# Fitting a minibinder to a RES domain

This site asks a binder to combine several kinds of chemistry. Arginines and lysines, which favor water or an acidic partner, lie beside exposed hydrophobic side chains and loops whose backbone is available for hydrogen bonding. The target is a RES domain-containing protein from Lujinxingiaceae, and the binder is a 70-residue miniprotein. All structures and binding outcomes here come from prediction rather than experiment.

Target sequence: MHAFRLTDAKYASTAFDGEGARRFGGRWNHRGSAVAYTSESLALATLEQLVHVAAGIPLNNRVAIRVDIPPELPIRTILPDQLPEDWRRVDGLRALKTLGSEWLLSQESALLRVPSVIIPSEFNLLINPAHPDLERLHFHPPEPFEFDPRLLS

Starting binder: GKRFFMTFLIEQGDLVDYEAEFDPDDPNTLYIYLIEDDYEEEDKQELVQEMKDSFKEQHGITVIHRKYDR

The two are predicted to dock like this:
């Protein structure tokens, strides 16, 4: 199994420390908890950032970092049918943050598979940087990544 | 105005959810509401400034941070 994280090249060496999510909160974590967000495909990672290009930083100077996950590592998976009906709306956000934060606190696994809000049949992968199994992951060298200019119209 | 749910991409590559609405009398002014209400002050100031710079540079929109009331 593998996953990808897109980041600015200047953050490549700290791409998986979970500090952005700790400082600002994320969809699946309350502020104060470190967690690294990845996607199960580079295409999904691209889409997750593209939907916010109009309201985010410039998308130049990116790197993609692949992580390989040994098949024997425990992974907790949350399926869309286990979530409240409103999980893709702002009213459902608290439930998602609670589920992810409880998983982080439990230390039951280094990895949590969660549905993408954008493509609910596909998954993002959360990585707990404080979990002992983190050292069993294989992080590849950063690779330069550019969005196709037609995606940035 | 009508409030809507948005997500902001920060330089680290993380996504921060927020709510926004345009000023009903000024289409170039956007009010933002941060969902977390317990930020460290320095973190909040950094996030808000990054959002202000991004919207101004990319769209000519002035961002004003308001307290989340939900």

Each candidate is built from, and compared with, the template: the best design so far. Mutations carry forward only when a candidate replaces it.

## 1. Q12→V + V16→M

Binder Q12, in a loop, makes backbone hydrogen bonds with target R5 and T7 and leans on target Y11. Binder V16, in strand 2, grazes target F24 and G25. Predicted affinity falls. Valine keeps the contacts with target T7 and Y11 but loses the bond to R5, a plausible cost, while methionine adds little directly.

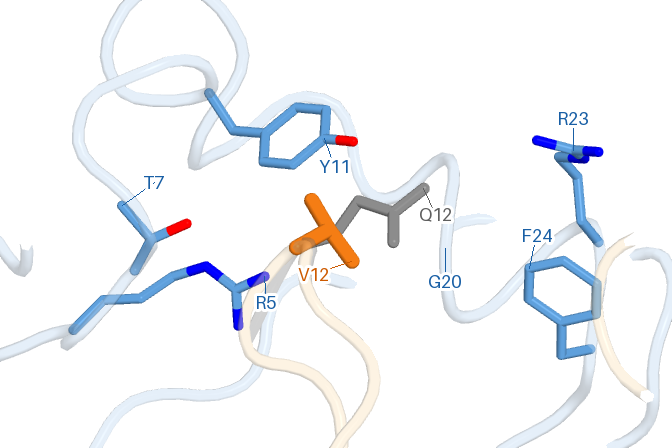
Q12→V near target R5, T7 and Y11, with the old side chain gray, the new one orange and target residues blue. Throughout, dashed lines are the polar contacts of just the one model drawn; the description keeps to bonds found in a majority of the models.

## 2. L15→S + S54→Y

In strand 2, binder L15 rests against target H52; in helix 1, binder S54 hydrogen-bonds to the backbone of target G56. The modelled interaction gets weaker. Both contacts disappear, and the tyrosine's new contact with target I57 apparently does not compensate. Either mutation could be responsible.

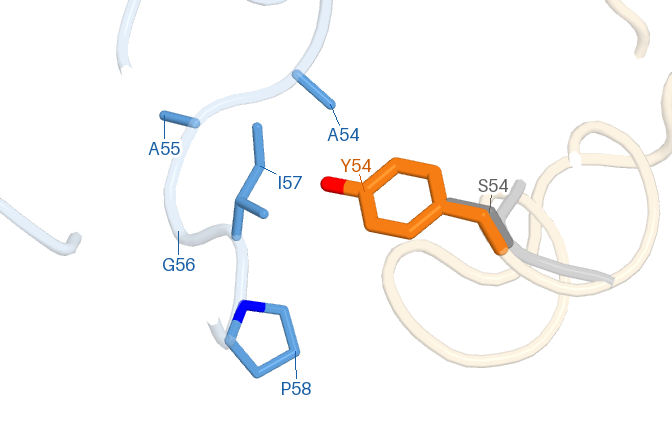
S54→Y beside target G56 and I57.

## 3. Y39→W + E50→V

Binder loop residue Y39 lies against target F24 and R31, hydrogen-bonding to the F24 backbone. Binder E50, in helix 1, meets target I57. Predicted affinity is about unchanged, and the template stays. Tryptophan keeps the packing without the hydrogen bond, while valine only brushes target I57. The larger ring may make up for the missing hydroxyl.

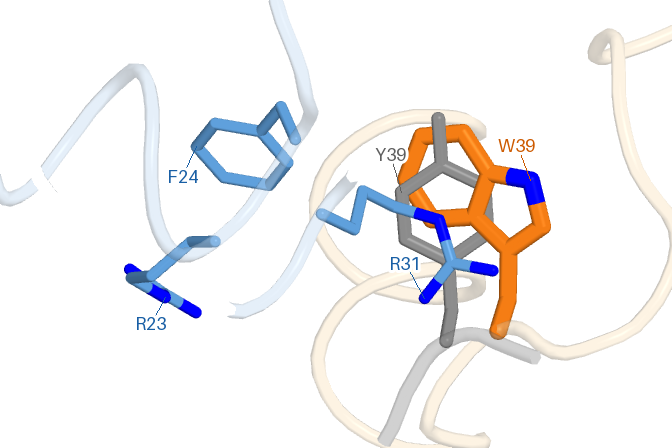
Y39→W with target R23, F24 and R31.

## 4. L9→F + E50→H + R70→D

Binder L9, in strand 1, contacts target Q49, binder E50 contacts target I57, and the binder's terminal R70 skims target V90 and D91. Together the mutations lower predicted affinity. Phenylalanine extends its reach to target I57, L59 and R62, while the other new residues find no stable partner. The ring may fit awkwardly, or the cost may lie with its companions.

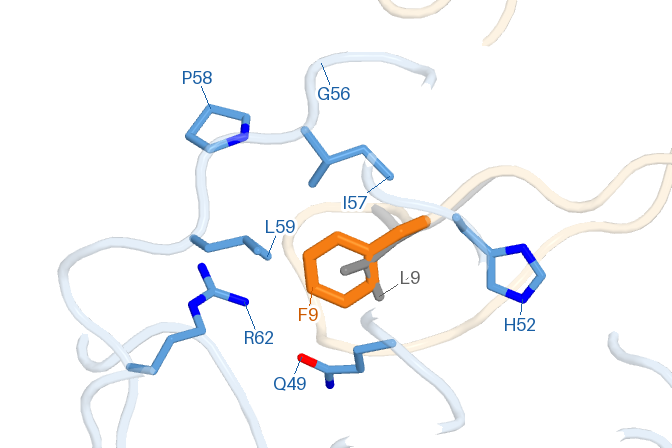
L9→F among target Q49, I57, L59 and R62.

## 5. I10→M + Q12→N

Binder I10, in strand 1, sits against target F24, while binder Q12 engages target R5, T7 and Y11. Predicted affinity rises, and this candidate becomes the template. Both new residues keep their predecessors' partners, so the contacts do not explain the gain. A flexible methionine or a shorter amide might simply settle more comfortably.

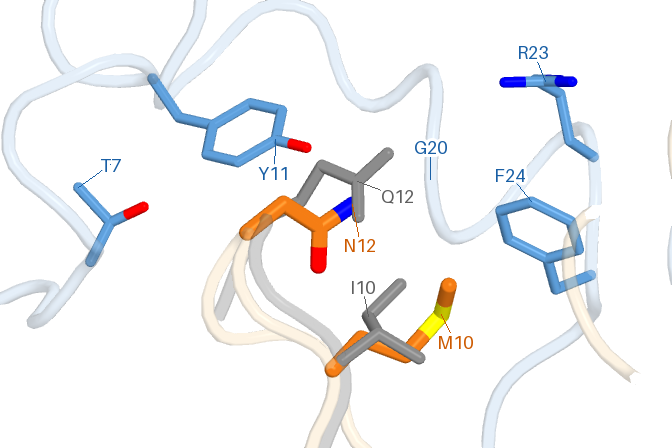
I10→M + Q12→N near target T7, Y11 and F24.

## 6. F5→L + Y39→W

Binder F5, in strand 1, covers target V90 and L93, and binder Y39 holds target F24 and R31. The result is a weaker modelled interaction. Both replacements retain their packing partners, but hydrogen bonds are lost from binder position 39 to the target F24 backbone and from binder E36 to the target R31 backbone. Those losses may contribute, though neither mutation is isolated.

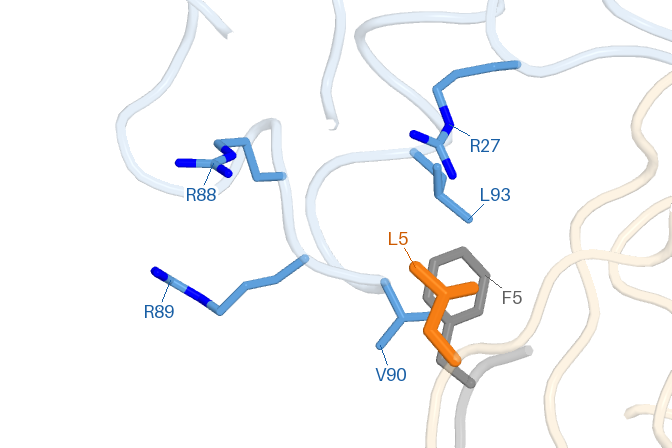
F5→L beside target V90 and L93.

## 7. D14→I + L15→D

On strand 2, binder D14 forms a salt bridge with target R5 and touches target G20, while binder L15 meets target H52. Predicted affinity falls sharply. Isoleucine contacts target G20, A21, F24 and Y37 but cannot pair with the arginine. The new aspartate hydrogen-bonds to target H52, yet sits near target E48. Moving the charge by one position probably trades an attraction for a repulsion.

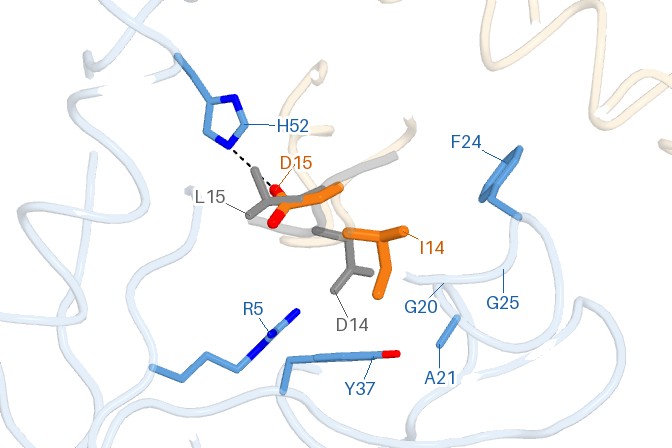
D14→I + L15→D with target R5, G20, F24 and H52.

## 8. L9→I + N12→E + Y39→L

Binder L9 adjoins target Q49, binder N12 makes backbone hydrogen bonds with target R5 and T7, and binder Y39 engages target F24 and R31. The modelled interaction gets much weaker. Isoleucine additionally reaches target I57, but glutamate loses the bond to target R5, and leucine the bond to the target F24 backbone. Binder L15 also leaves target H52, suggesting that several disturbances add up.

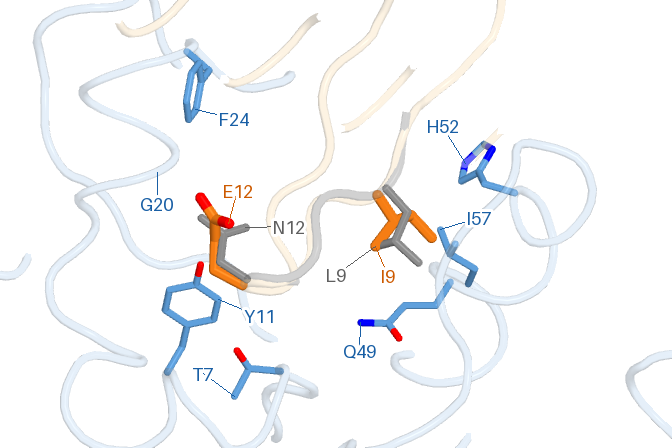
L9→I + N12→E near target T7, Y11, Q49 and I57.

## 9. D14→E + D43→N

Binder D14 pairs with target R5. Binder D43, in helix 1, pairs with target R23 and touches target F24. Predicted affinity drops. Glutamate preserves its salt bridge and also reaches target A21, whereas asparagine offers target R23 a neutral hydrogen bond. The missing charge is a likely cost, though the longer acid may also strain the fit.

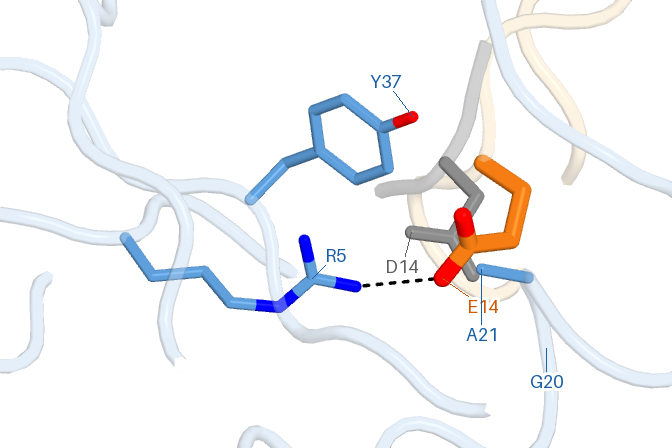
D14→E beside target R5, G20 and A21.

## 10. E11→L + Y39→Q

Binder loop residue E11 forms a salt bridge with target K10, touches target Y11 and makes backbone hydrogen bonds with target D8 and R62. Binder Y39 lies on target F24 and R31. This pair weakens the modelled interaction. Leucine gives up the links to target K10 and R62, and glutamine loses target F24. Removing either the charge or the ring could account for the decline.

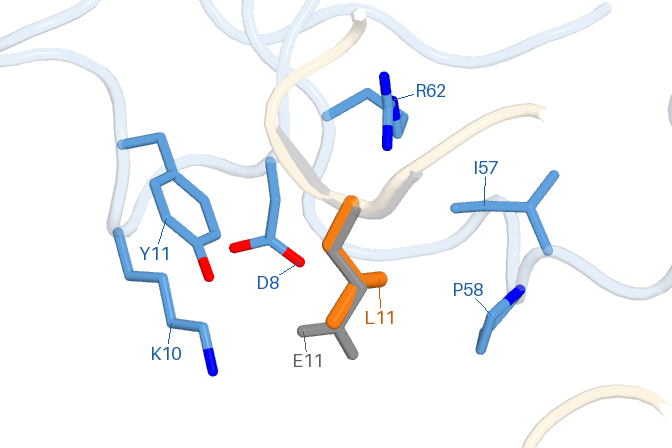
E11→L among target D8, K10, Y11 and R62.

## 11. L9→K + E19→D + E36→D

Binder L9 touches target Q49, and binder E19, in strand 2, touches target V90. Binder loop residue E36 contacts target H30 and R31, bonds to the R31 backbone and pairs with target K97. There is a large fall in predicted affinity. Binder D36 keeps only the salt bridge, and binder D19 scarcely reaches its partner. Lysine lies against target Q49 and H52 without a salt bridge. Shortened reach and an unpaired charge may both contribute.

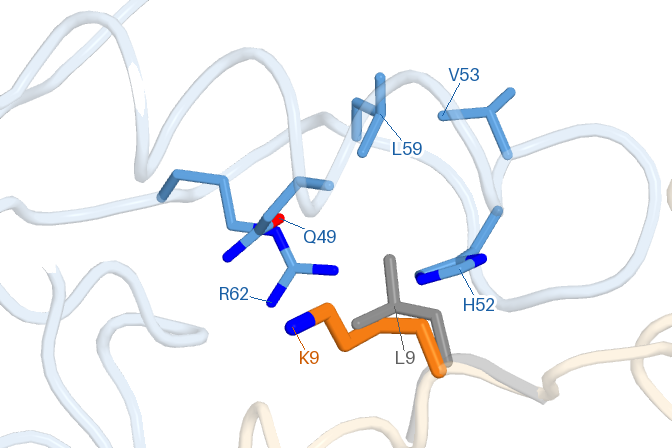
L9→K with target Q49, H52 and R62.

## 12. D14→A + D43→N

Binder D14 and D43 form salt bridges with target R5 and R23, respectively. The modelled interaction becomes far weaker. Alanine touches target G20 and F24, but the bridge to R5 is gone, along with backbone hydrogen bonds at binder E11 and N12. Candidate 9 has the same D43→N and suffers less with glutamate at 14, which suggests that an acid there anchors the adjoining loop.

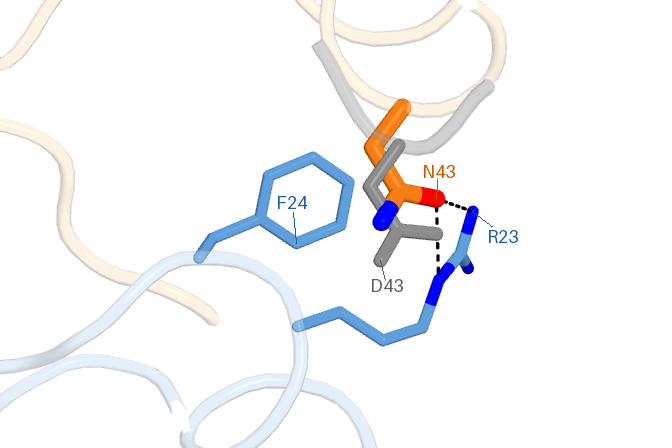
D43→N beside target R23 and F24.

## 13. L9→A + L47→I + H59→F

Binder L9 meets target Q49, while binder L47 and H59, in helix 1, meet target F24 and A54. Predicted affinity declines. Alanine and isoleucine keep the same partners, and phenylalanine shifts to target A55. Binder L15 and E36 lose contacts with target H52 and R31, hinting at a change in seating that cannot be assigned to one mutation.

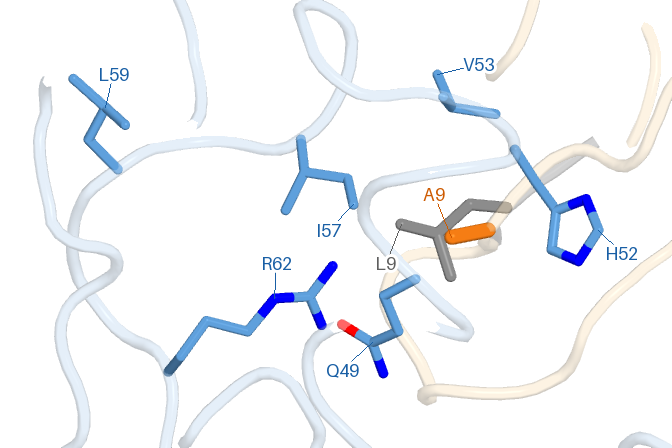
L9→A near target Q49, H52 and L59.

## 14. L9→W + E40→D + D43→F

Binder L9 sits against target Q49, binder loop residue E40 grazes target R31, and binder D43 pairs with target R23. Predicted affinity falls steeply. The complex cannot be modelled reliably, so the new contacts are unknown. Crowding by tryptophan and removal of the acid at 43 are reasonable suspects.

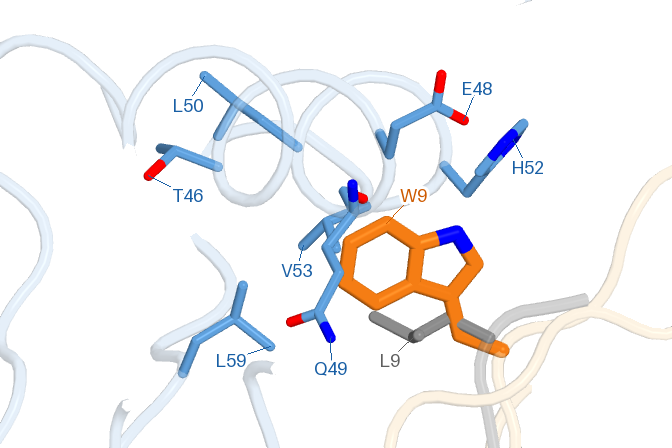
L9→W, superimposed on the template's pose, near target Q49, H52 and L59.

## 15. E19→I + I35→L

Binder E19 rests on target V90, and binder loop residue I35 on target L93. The modelled interaction is essentially as strong as before, and the template is kept. The new isoleucine has no persistent partner, and leucine only skims target L93, so the original contacts seem to contribute little.

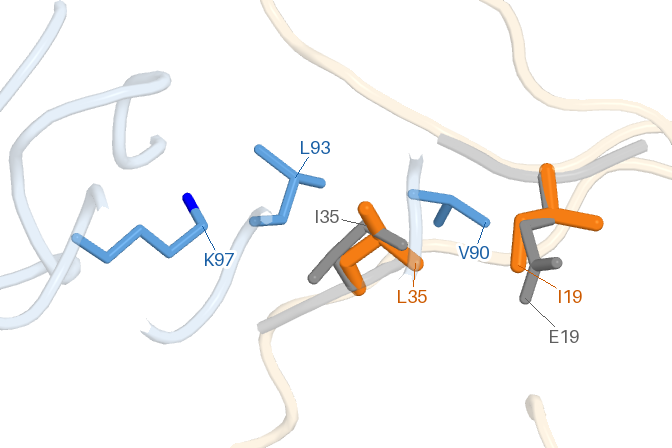
E19→I + I35→L with target V90, L93 and K97.

## 16. D38→N + E50→M

Binder loop residue D38 makes a salt bridge and a backbone hydrogen bond with target R31. Binder E50 has no stable contact in this template. The modelled interaction gets stronger, and both mutations carry forward. Asparagine keeps the backbone bond and lies against target R31, while methionine reaches target I57. Binder F8 now also touches that isoleucine, and binder L9 gains main-chain hydrogen bonds with target A55 and I57. Methionine may help seat this target loop against strand 1, although the mutations are not tested separately.

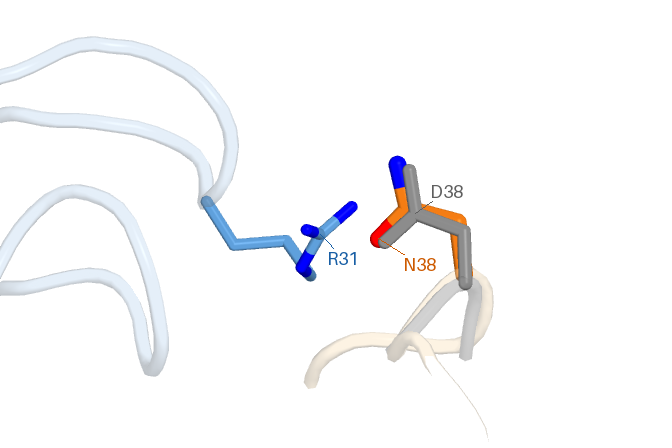
D38→N beside target R31.

## 17. F5→L + M6→E

In strand 1, binder F5 contacts target V90, and binder M6 just brushes target A55. Predicted affinity holds roughly level, leaving the template in place. Leucine meets target V90 and L93, and glutamate rests against target A55. A smaller hydrophobe appears adequate at position 5 in this setting, though candidate 6 cautions against generalizing.

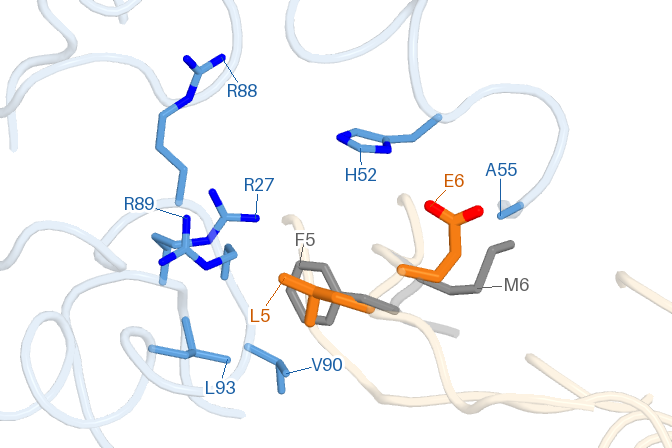
F5→L + M6→E near target A55, V90 and L93.

## 18. M6→E + Y39→W + H65→S

Binder M6 grazes target A55, binder Y39 engages target F24 and R31, and binder H65, in strand 4, has no lasting target contact. Predicted affinity rises, making this the template. Tryptophan again keeps the packing without the hydrogen bond, glutamate skims target H52 and A55, and serine finds no partner. New salt bridges join binder D43 to target R31 and binder R70 to target D91, and may explain the gain. Since M6→E and Y39→W also occur in candidates that do not improve, the benefit may depend on context or on H65→S.

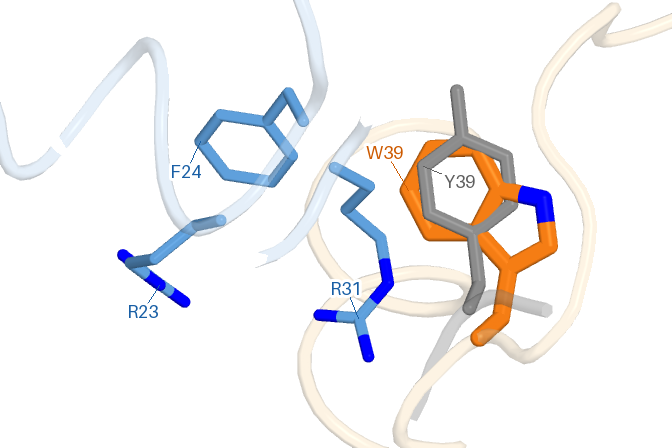
Y39→W against target F24 and R31.

## 19. D17→Y + N38→D + S54→A

Binder D17, in strand 2, pairs with target R27. Binder N38 makes a backbone hydrogen bond with target R31, and binder S54 bonds to the target G56 backbone. The modelled interaction weakens greatly. Tyrosine lies against target R27 and hydrogen-bonds to it, but the salt bridge and binder T7's bond to that arginine vanish. Aspartate trades the backbone bond for a salt bridge with target R31, and alanine lacks serine's hydroxyl. The accumulated polar losses probably explain the drop.

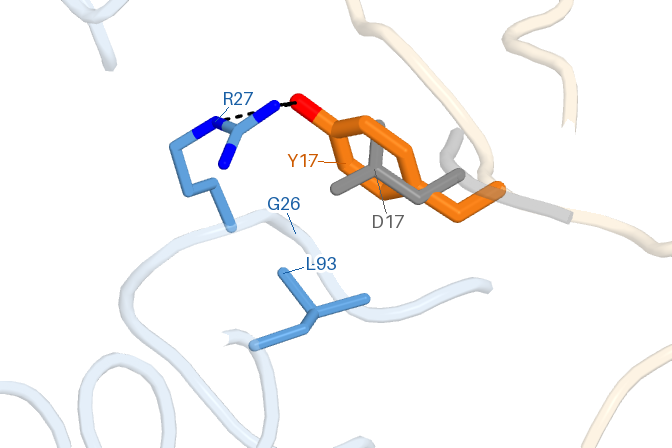
D17→Y with target G26, R27 and L93.

## The final design and what the target wants

Candidate 18 is the best overall, with predicted affinity far above that of the start. It carries M6→E + I10→M + Q12→N + D38→N + Y39→W + E50→M + H65→S.

Final binder: GKRFFETFLMENGDLVDYEAEFDPDDPNTLYIYLIEDNWEEEDKQELVQMMKDSFKEQHGITVISRKYDR

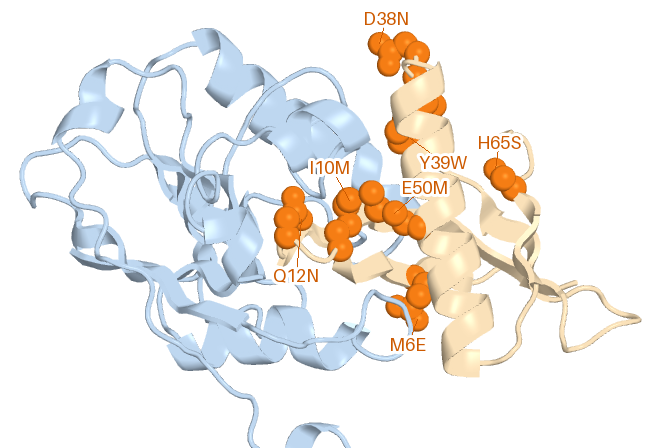
The final complex, with the target pale blue, the binder pale orange and side chains that differ from the start as orange spheres.

The predictions favor acids placed to meet the target's basic residues. The clearest case is binder D14 with target R5. Binder E11, D17, E36 and D43 pair with target K10, R27, K97 and R23, respectively, though their evidence comes from combined mutations. Not every charge is needed: neutral asparagine serves at binder position 38, where the backbone hydrogen bond remains.

Around target F24, the models favor hydrophobic cover from binder M10, L47 and an aromatic residue at 39. Binder L15 covers target H52, and binder F5 covers target V90 and L93. Backbone bonding completes the interface: binder N12 holds target R5 and T7, while binder L9 and S54 hold the target loop from A55 to I57. Methionine at binder position 50 accompanies closer pairing with that loop, although its own contact does not persist in the final model.

The predictions argue against replacing binder L9, since every candidate that does so fares worse, albeit always with other mutations. They also discourage an acid at binder position 15, near target E48, and substitutions at 12 that lose the bond to target R5. Above all, they favor keeping the anchoring salt bridges and backbone hydrogen bonds over exchanging them for extra hydrophobic contact.